The binder covers a surface of strands, helix and adjoining loops on HI_0804, an uncharacterized protein from Haemophilus influenzae. Nothing here has been tested at the bench: the structures and all changes in binding are computed predictions.

Target sequence: MFTLPYYLPQNLNKCIISESKTLEKNSLIYAQGEKPKEFYFLKQGLVGLYHSLENGKETLTRLYHANEYFGFRTIFSETSYHCSAKVLMEADIVRIFPGNHANFIANNPDFSCYLMKQLSNELLMQNTE

Starting minibinder, 63 residues: SRKTIYDTTITVGGKTFPVRVLVEVDDEGVIRISPITKVPLEDPSEEVIRRLVQIGDELAALH

This is the structural model for those sequences.
């Protein structure tokens, strides 16, 4: 049995994948409250998730490093983005448009399990005291 | 895969920030670091962000 391949964007089925795009530091990738139409793969750089408070202050809640997917929660729920994603170090990102979510999941079952595992890790990290 | 949660602190400019870091080692031995604070970090400075990355790297070296 050979080693499981990386879950690279080009290996995904039934989705549209952008060419990578370089974003400079402080670029906003998506805003809290936006309706998601895509999710992202970070090829290079650093991305931070920020939760905006009612007083206008932003709270950093998560960091993503190269070779991580982010913004994919929408595949499993019909909610708006809960946080904003900002570039913290110049980043190369790939945008992935899954289309119909049930169809995407059905055509990418192993990848979908991988993403659910990452969501589980994020819940584990939450402070629930 | 194997997951370890570290609850620790960082100090930047005389202020102390609680930090929770997940270190995950997958079946191939690749280490993934996810630092998250135990309390919200309002408007964190670049120095705070740099220190968060550094403490993740320090903890990864233990594995």
């Amino acid at each position: 049995m050979f080693t499981l391949p990386y879950y690279l964007p080009q290996n995904l089925n039934k989705c549209i994948i952008s060419e990578s795009k370089t974003l400079e530091k402080n670029s906003l990738i998506y805003a809290q409250g936006e309706k998601p139409k895509e999710f992202y793969f970070l090829k290079q750089g650093l991305v931070g998730l920020y939760h905006s408070l009612e007083n206008g202050k932003e709270t950093l809640t998560r960091l993503y490093h190269a070779n991580e997917y982010f913004g994919f929660r929408t595949i499993f729920s019909e909610t708006s983005y809960h946080c904003s994603a900002k570039v913290l170090m110049e980043a190369d990102i790939v945008r992935i448009f899954p289309g119909n979510h049930a169809n995407f999941i059905a055509n990418n079952p192993d990848f979908s399990c991988y993403l659910m595992k990452q969501l589980s890790n994020e819940l584990l990290m939450q402070n629930t005291e | 895969s194997r997951k370890t949660i570290y609850d620790t602190t960082i100090t930047v400019g005389g202020k102390t920030f609680p930090v929770r870091v997940l270190v995950e080692v997958d079946d191939e031995g690749v280490i993934r670091i996810s630092p998250i604070t135990k309390v919200p970090l309002e408007d964190p400075s670049e120095e705070v962000i740099r220190r968060l990355v550094q403490i993740g790297d320090e903890l990864a070296a233990l594995h």

Each variant is built on and compared with the reference, the best design so far.

What happens with isoleucine in place of Lys3, on the binder's first strand? The mutation is predicted to strengthen binding and is kept. Lysine hydrogen-bonds to target Asn121, which isoleucine only grazes, while binder Ile33 gains a backbone hydrogen bond to target His65. Isoleucine's preference for strands may help.

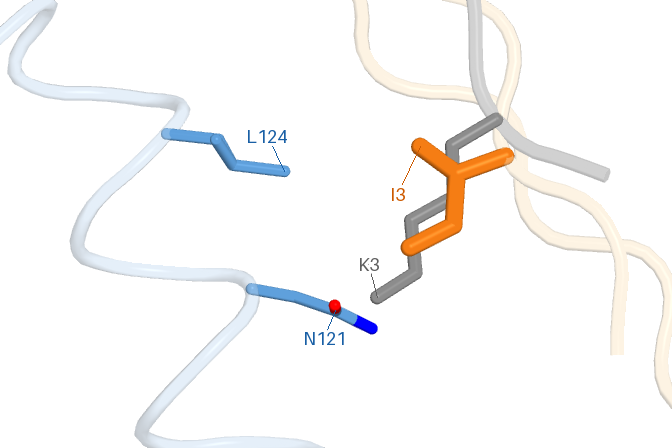
Isoleucine (orange) in place of binder Lys3 (gray), with target Asn121 and Leu124 in blue. Dashes in these pictures mark polar contacts in a single prediction; some don't hold up in repeat predictions, and the text doesn't count them.

How does a variant fare with threonine in place of Arg32, leucine in place of Ile33 and lysine in place of Glu42? It scores far below the reference and is dropped. On the binder's third strand, Arg32 had a salt bridge to target Glu68 and Ile33 met target Phe2 and His65; in the loop, Glu42 touched target Leu53. The variant cannot be placed reliably, so its contacts are unknown and no single mutation can be blamed.

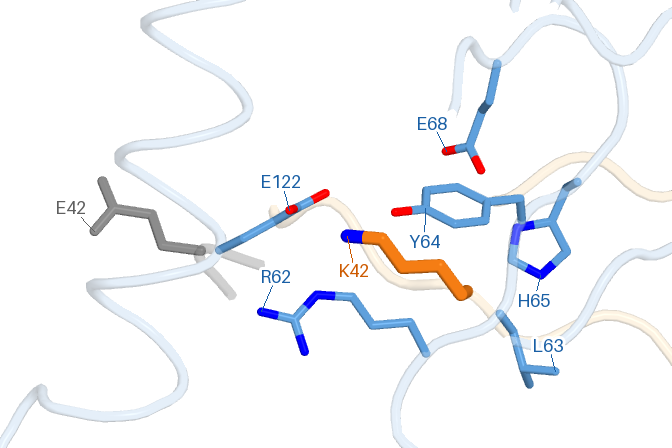
Lysine in place of binder Glu42, with the old binder overlaid on the new pose and target Arg62, His65 and Glu68 among the residues drawn.

What about arginine in place of Ile33 alone? The calculation favors it, and it becomes the reference. Isoleucine's contact with target Phe2 and backbone hydrogen bond to target His65 give way to arginine lying against that histidine. A long side chain with a polar tip may suit this partly polar spot.

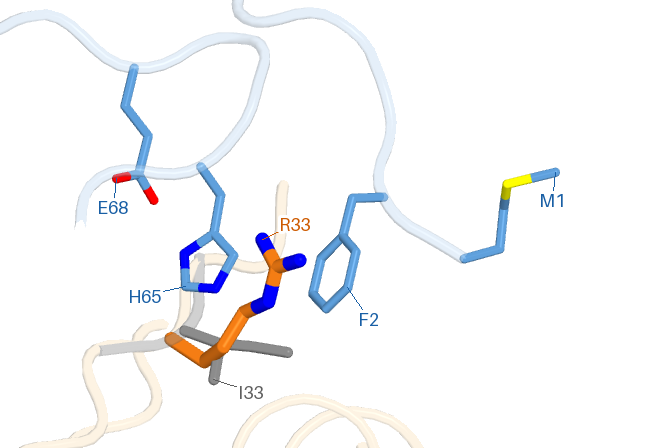
Arginine in place of binder Ile33, with target Met1, Phe2, His65 and Glu68.

What does proline in place of Ser34 do on the third strand? Predicted binding is about unchanged, and serine stays. Its hydrogen bond to target Arg62 is exchanged for proline contacts with target Phe2, His65 and Glu68 as the binder shifts. The gains and losses may cancel.

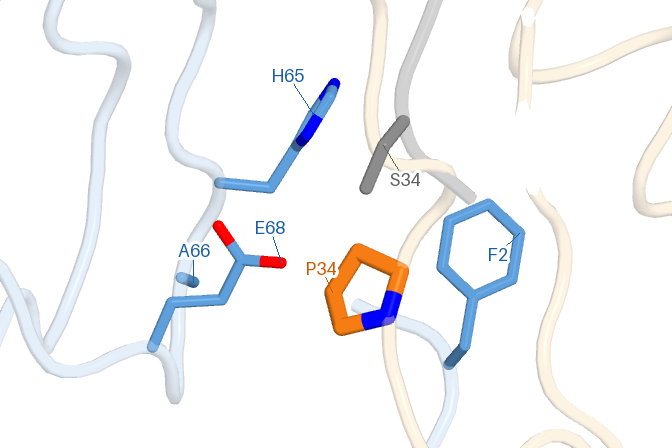
Proline in place of binder Ser34, with the old binder overlaid on the new pose, beside target Phe2, His65 and Glu68.

And lysine in place of Arg32? This variant scores about level with the reference and is not kept. Arginine rests against target Glu68 and Tyr114 and hydrogen-bonds to target Tyr114 and Gln118. Lysine retains the positive charge and only the Tyr114 bond, suggesting that the other contacts add little here.

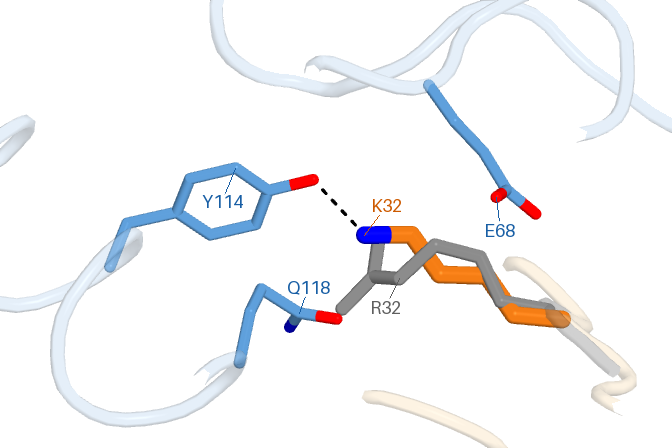
Lysine in place of binder Arg32, with target Glu68, Tyr114 and Gln118.

What follows from serine in place of Asp26, on the second strand, and aspartate in place of Glu46, in the helix? The variant is predicted to bind more tightly, and both mutations carry forward. Asp26 had no steady partner, whereas serine brushes target Thr3 and Tyr6. The shorter acid at 46 preserves the salt bridge to target Lys25. Binder Val30 now pairs its backbone with target Met1 and Thr3 and touches target Phe2, which may explain the gain, although neither mutation is tested alone.

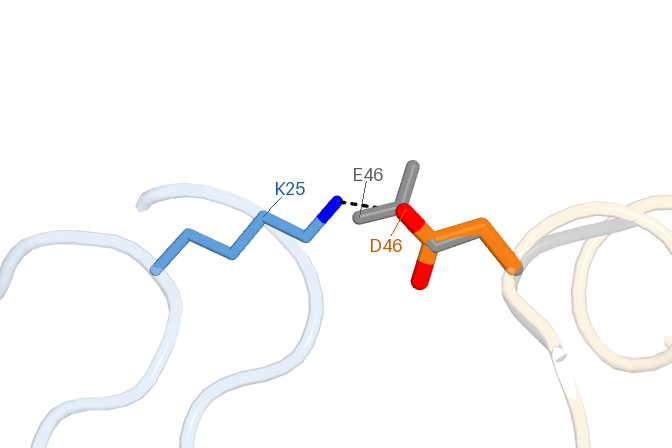
Aspartate in place of binder Glu46, with target Lys25.

How does lysine in place of Arg32 fare on this reference? The calculation finds little difference, so arginine remains. Lysine gives up the salt bridge to target Glu68, keeps the hydrogen bond to target Tyr114 and touches target Met1. That salt bridge appears dispensable.

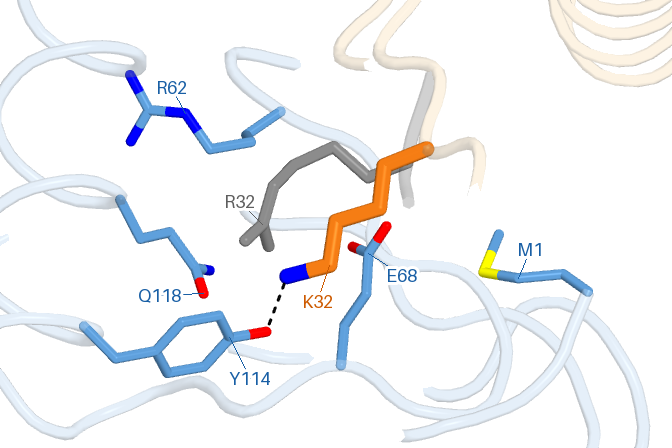
Lysine in place of binder Arg32, with target Met1, Arg62, Glu68, Tyr114 and Gln118.

What about histidine in place of Lys38 and tyrosine in place of Leu41, both in the loop, with lysine in place of Ile49 in the helix? This is expected to be a much weaker binder and is set aside. Lys38 only skimmed the target, while histidine hydrogen-bonds to the backbone of target Gln126. Tyrosine touches target Leu60 but loses leucine's backbone pairing with it. Lys49 still meets target Leu88, but brings positive charge near target Lys25. Repulsion and lost pairing could both contribute.

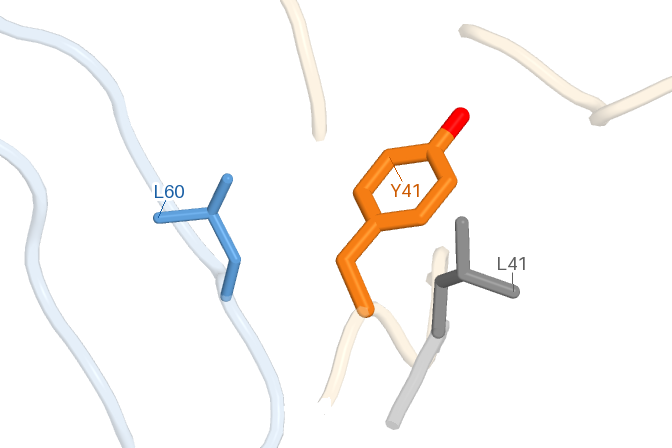
Tyrosine in place of binder Leu41, with target Leu60.

What comes of aspartate in place of Ser26, tyrosine in place of Val30 and aspartate in place of Glu42? The calculation strongly disfavors the combination, and the reference stands. Asp26 loses serine's light contacts, while Asp42 keeps the salt bridge to target Lys57 but leaves target Leu53. On the third strand, tyrosine leans on target Met1 and Leu4 without valine's backbone pairing. Its bulk may disturb the fit, but its effect cannot be separated from the others.

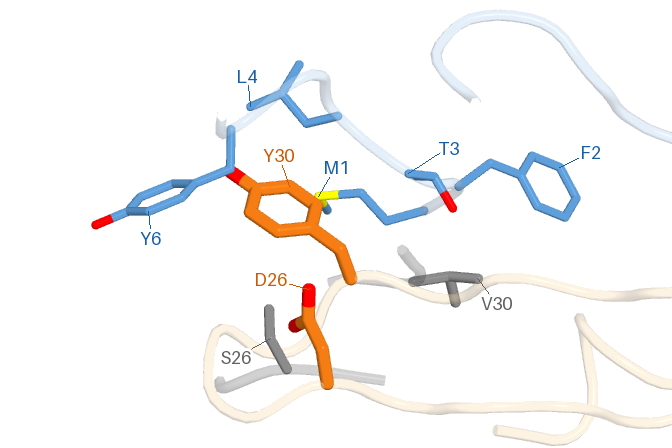
Tyrosine in place of binder Val30 and aspartate in place of binder Ser26, with target Met1 through Leu4 and Tyr6.

How does the binder respond to tyrosine in place of Arg32, tryptophan in place of Pro35 and tyrosine in place of Ala60? It is predicted to bind far more weakly, so none is kept. Tyr32 trades arginine's links to target Glu68 and Tyr114 for a backbone hydrogen bond to target Thr3. Where proline grazed target Leu63 and His65, tryptophan lies against target Thr61, Arg62 and Met125. Helix position 60 moves from target Phe2 to Met1. The binder shifts, perhaps to accommodate the large rings.

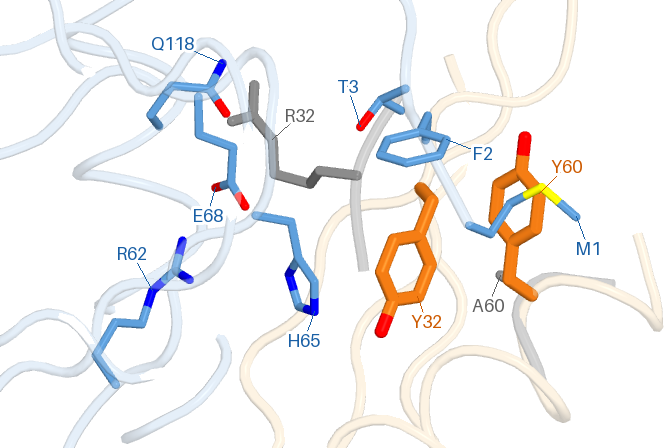
Tyrosines in place of binder Arg32 and Ala60, with target residues including Met1, Phe2, Thr3 and Glu68.

What is the effect of alanine in place of Leu41? It is predicted to weaken binding, and leucine stays. Leucine pairs its backbone with target Leu60, whereas alanine makes only glancing contact with target Glu58, Thr59 and Leu60. Alanine has the same backbone groups, so the larger side chain probably helps position the loop.

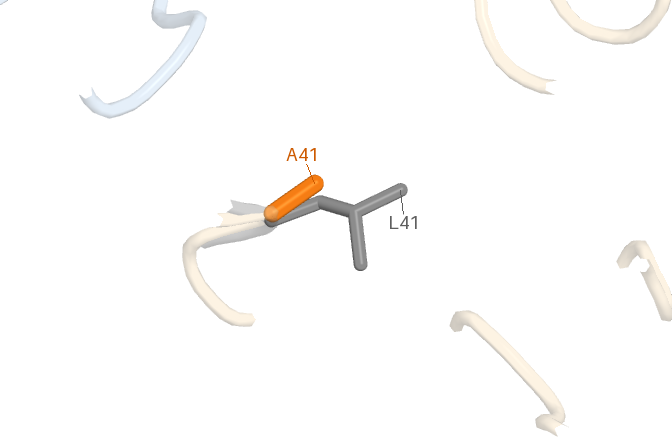
Alanine in place of binder Leu41, with no target residue near enough to draw.

What about glutamine in place of Glu28, in a loop, and isoleucine in place of Leu52, in the helix? The pair scores far below the reference and is discarded. Glutamine sits more fully against target Thr3, and isoleucine meets target Leu63 as leucine did. These local contacts do not explain the drop, though binder Val30, Arg32 and Arg33 lose polar links to the target.

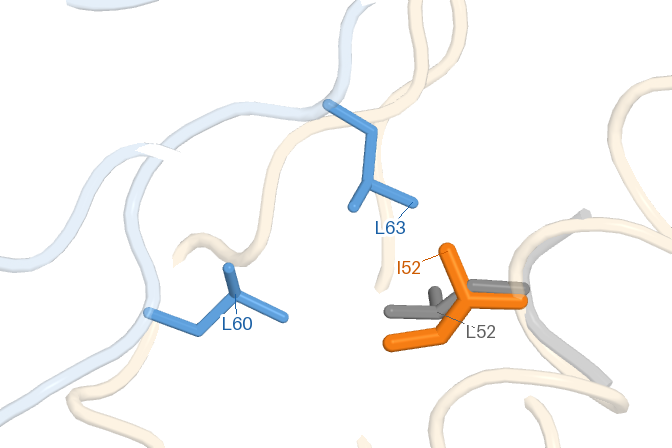
Isoleucine in place of binder Leu52, with target Leu60 and Leu63.

What happens with lysine in place of Arg32, valine in place of Pro35 and valine in place of Pro44? The variant is expected to be a stronger binder and becomes the reference. The binder shifts, and its Val30 loses backbone pairing. Lys32 hydrogen-bonds to target Gln118 instead of engaging target Glu68 and Tyr114, and loop residue Val44 keeps contact with target Leu60 but not Tyr50. Val35 pairs its backbone with target Leu63, which proline only brushed. Proline lacks a backbone NH, so better strand pairing is a plausible cause, though no variant isolates it.

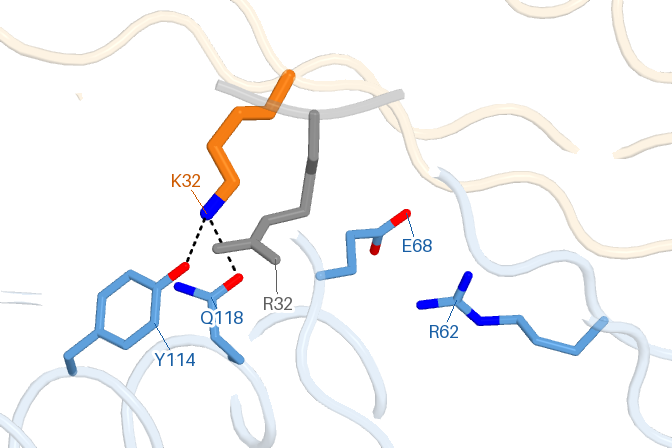
Lysine in place of binder Arg32, with target Arg62, Glu68, Tyr114 and Gln118.

And isoleucine in place of Val30 with phenylalanine in place of Thr37, both on the third strand? Predicted binding hardly moves, and the reference is retained. Position 30 switches from target Phe2 to Thr3 and Tyr6. Phenylalanine keeps threonine's contacts with target Leu60 and Thr61 and adds target Arg62 and Leu63, but binder Leu52 loses touch with that Leu63. One contact may simply replace another.

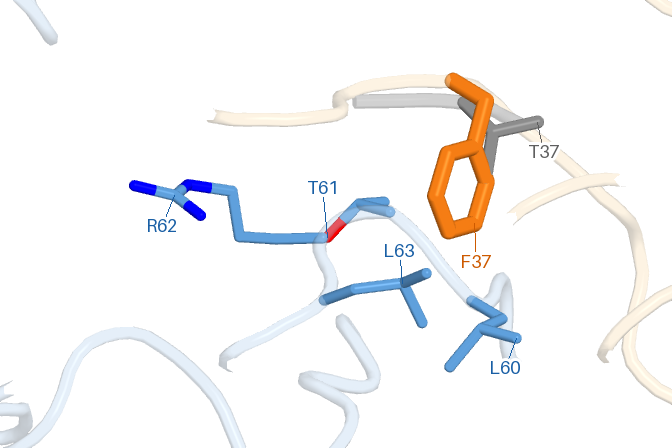
Phenylalanine in place of binder Thr37, with target Leu60 through Leu63.

The best design overall carries Ile3, Ser26, Lys32, Arg33, Val35, Val44 and Asp46. It scores far above the start, and its interface is predicted with confidence.

Its sequence: SRITIYDTTITVGGKTFPVRVLVEVSDEGVIKRSVITKVPLEDVSDEVIRRLVQIGDELAALH

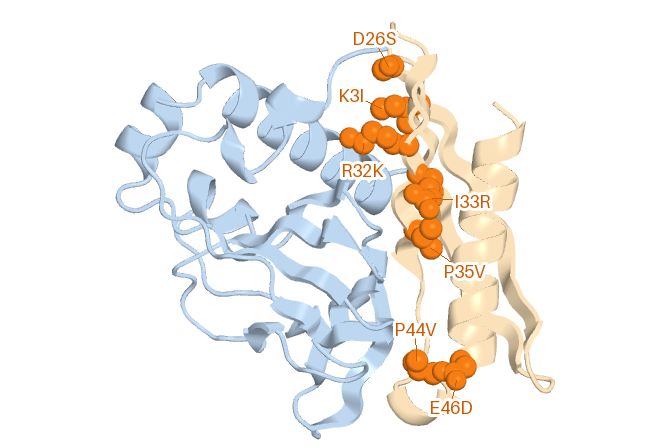
The whole final complex, with the target pale blue, the binder pale orange and side chains that differ from the start as orange spheres.

For this target, the predictions favor backbone pairing along the strand from target Glu58 to Leu63, supplied by binder Val35, Thr37, Val39 and Leu41. A strand-forming residue appears to suit position 35, and leucine is preferred to alanine at 41.

Nonpolar side chains flank that pairing. Binder Ile3, Ile5, Leu22 and Ile36 cover target Leu124 and Met125, while binder Ile49, Leu52 and Val53 meet target Leu88, Leu63 and Leu46. Among the binder's charged positions, the predictions favor arginine over isoleucine at 33, accept arginine or lysine at 32, and support an acid at 46 facing target Lys25.

They disfavor trimming binder Leu41 to alanine. Positive charge at 49, aromatic rings at 30, 32, 35, 41 or 60, and even isoleucine at 52 also call for caution, although each is disfavored only in company with other mutations.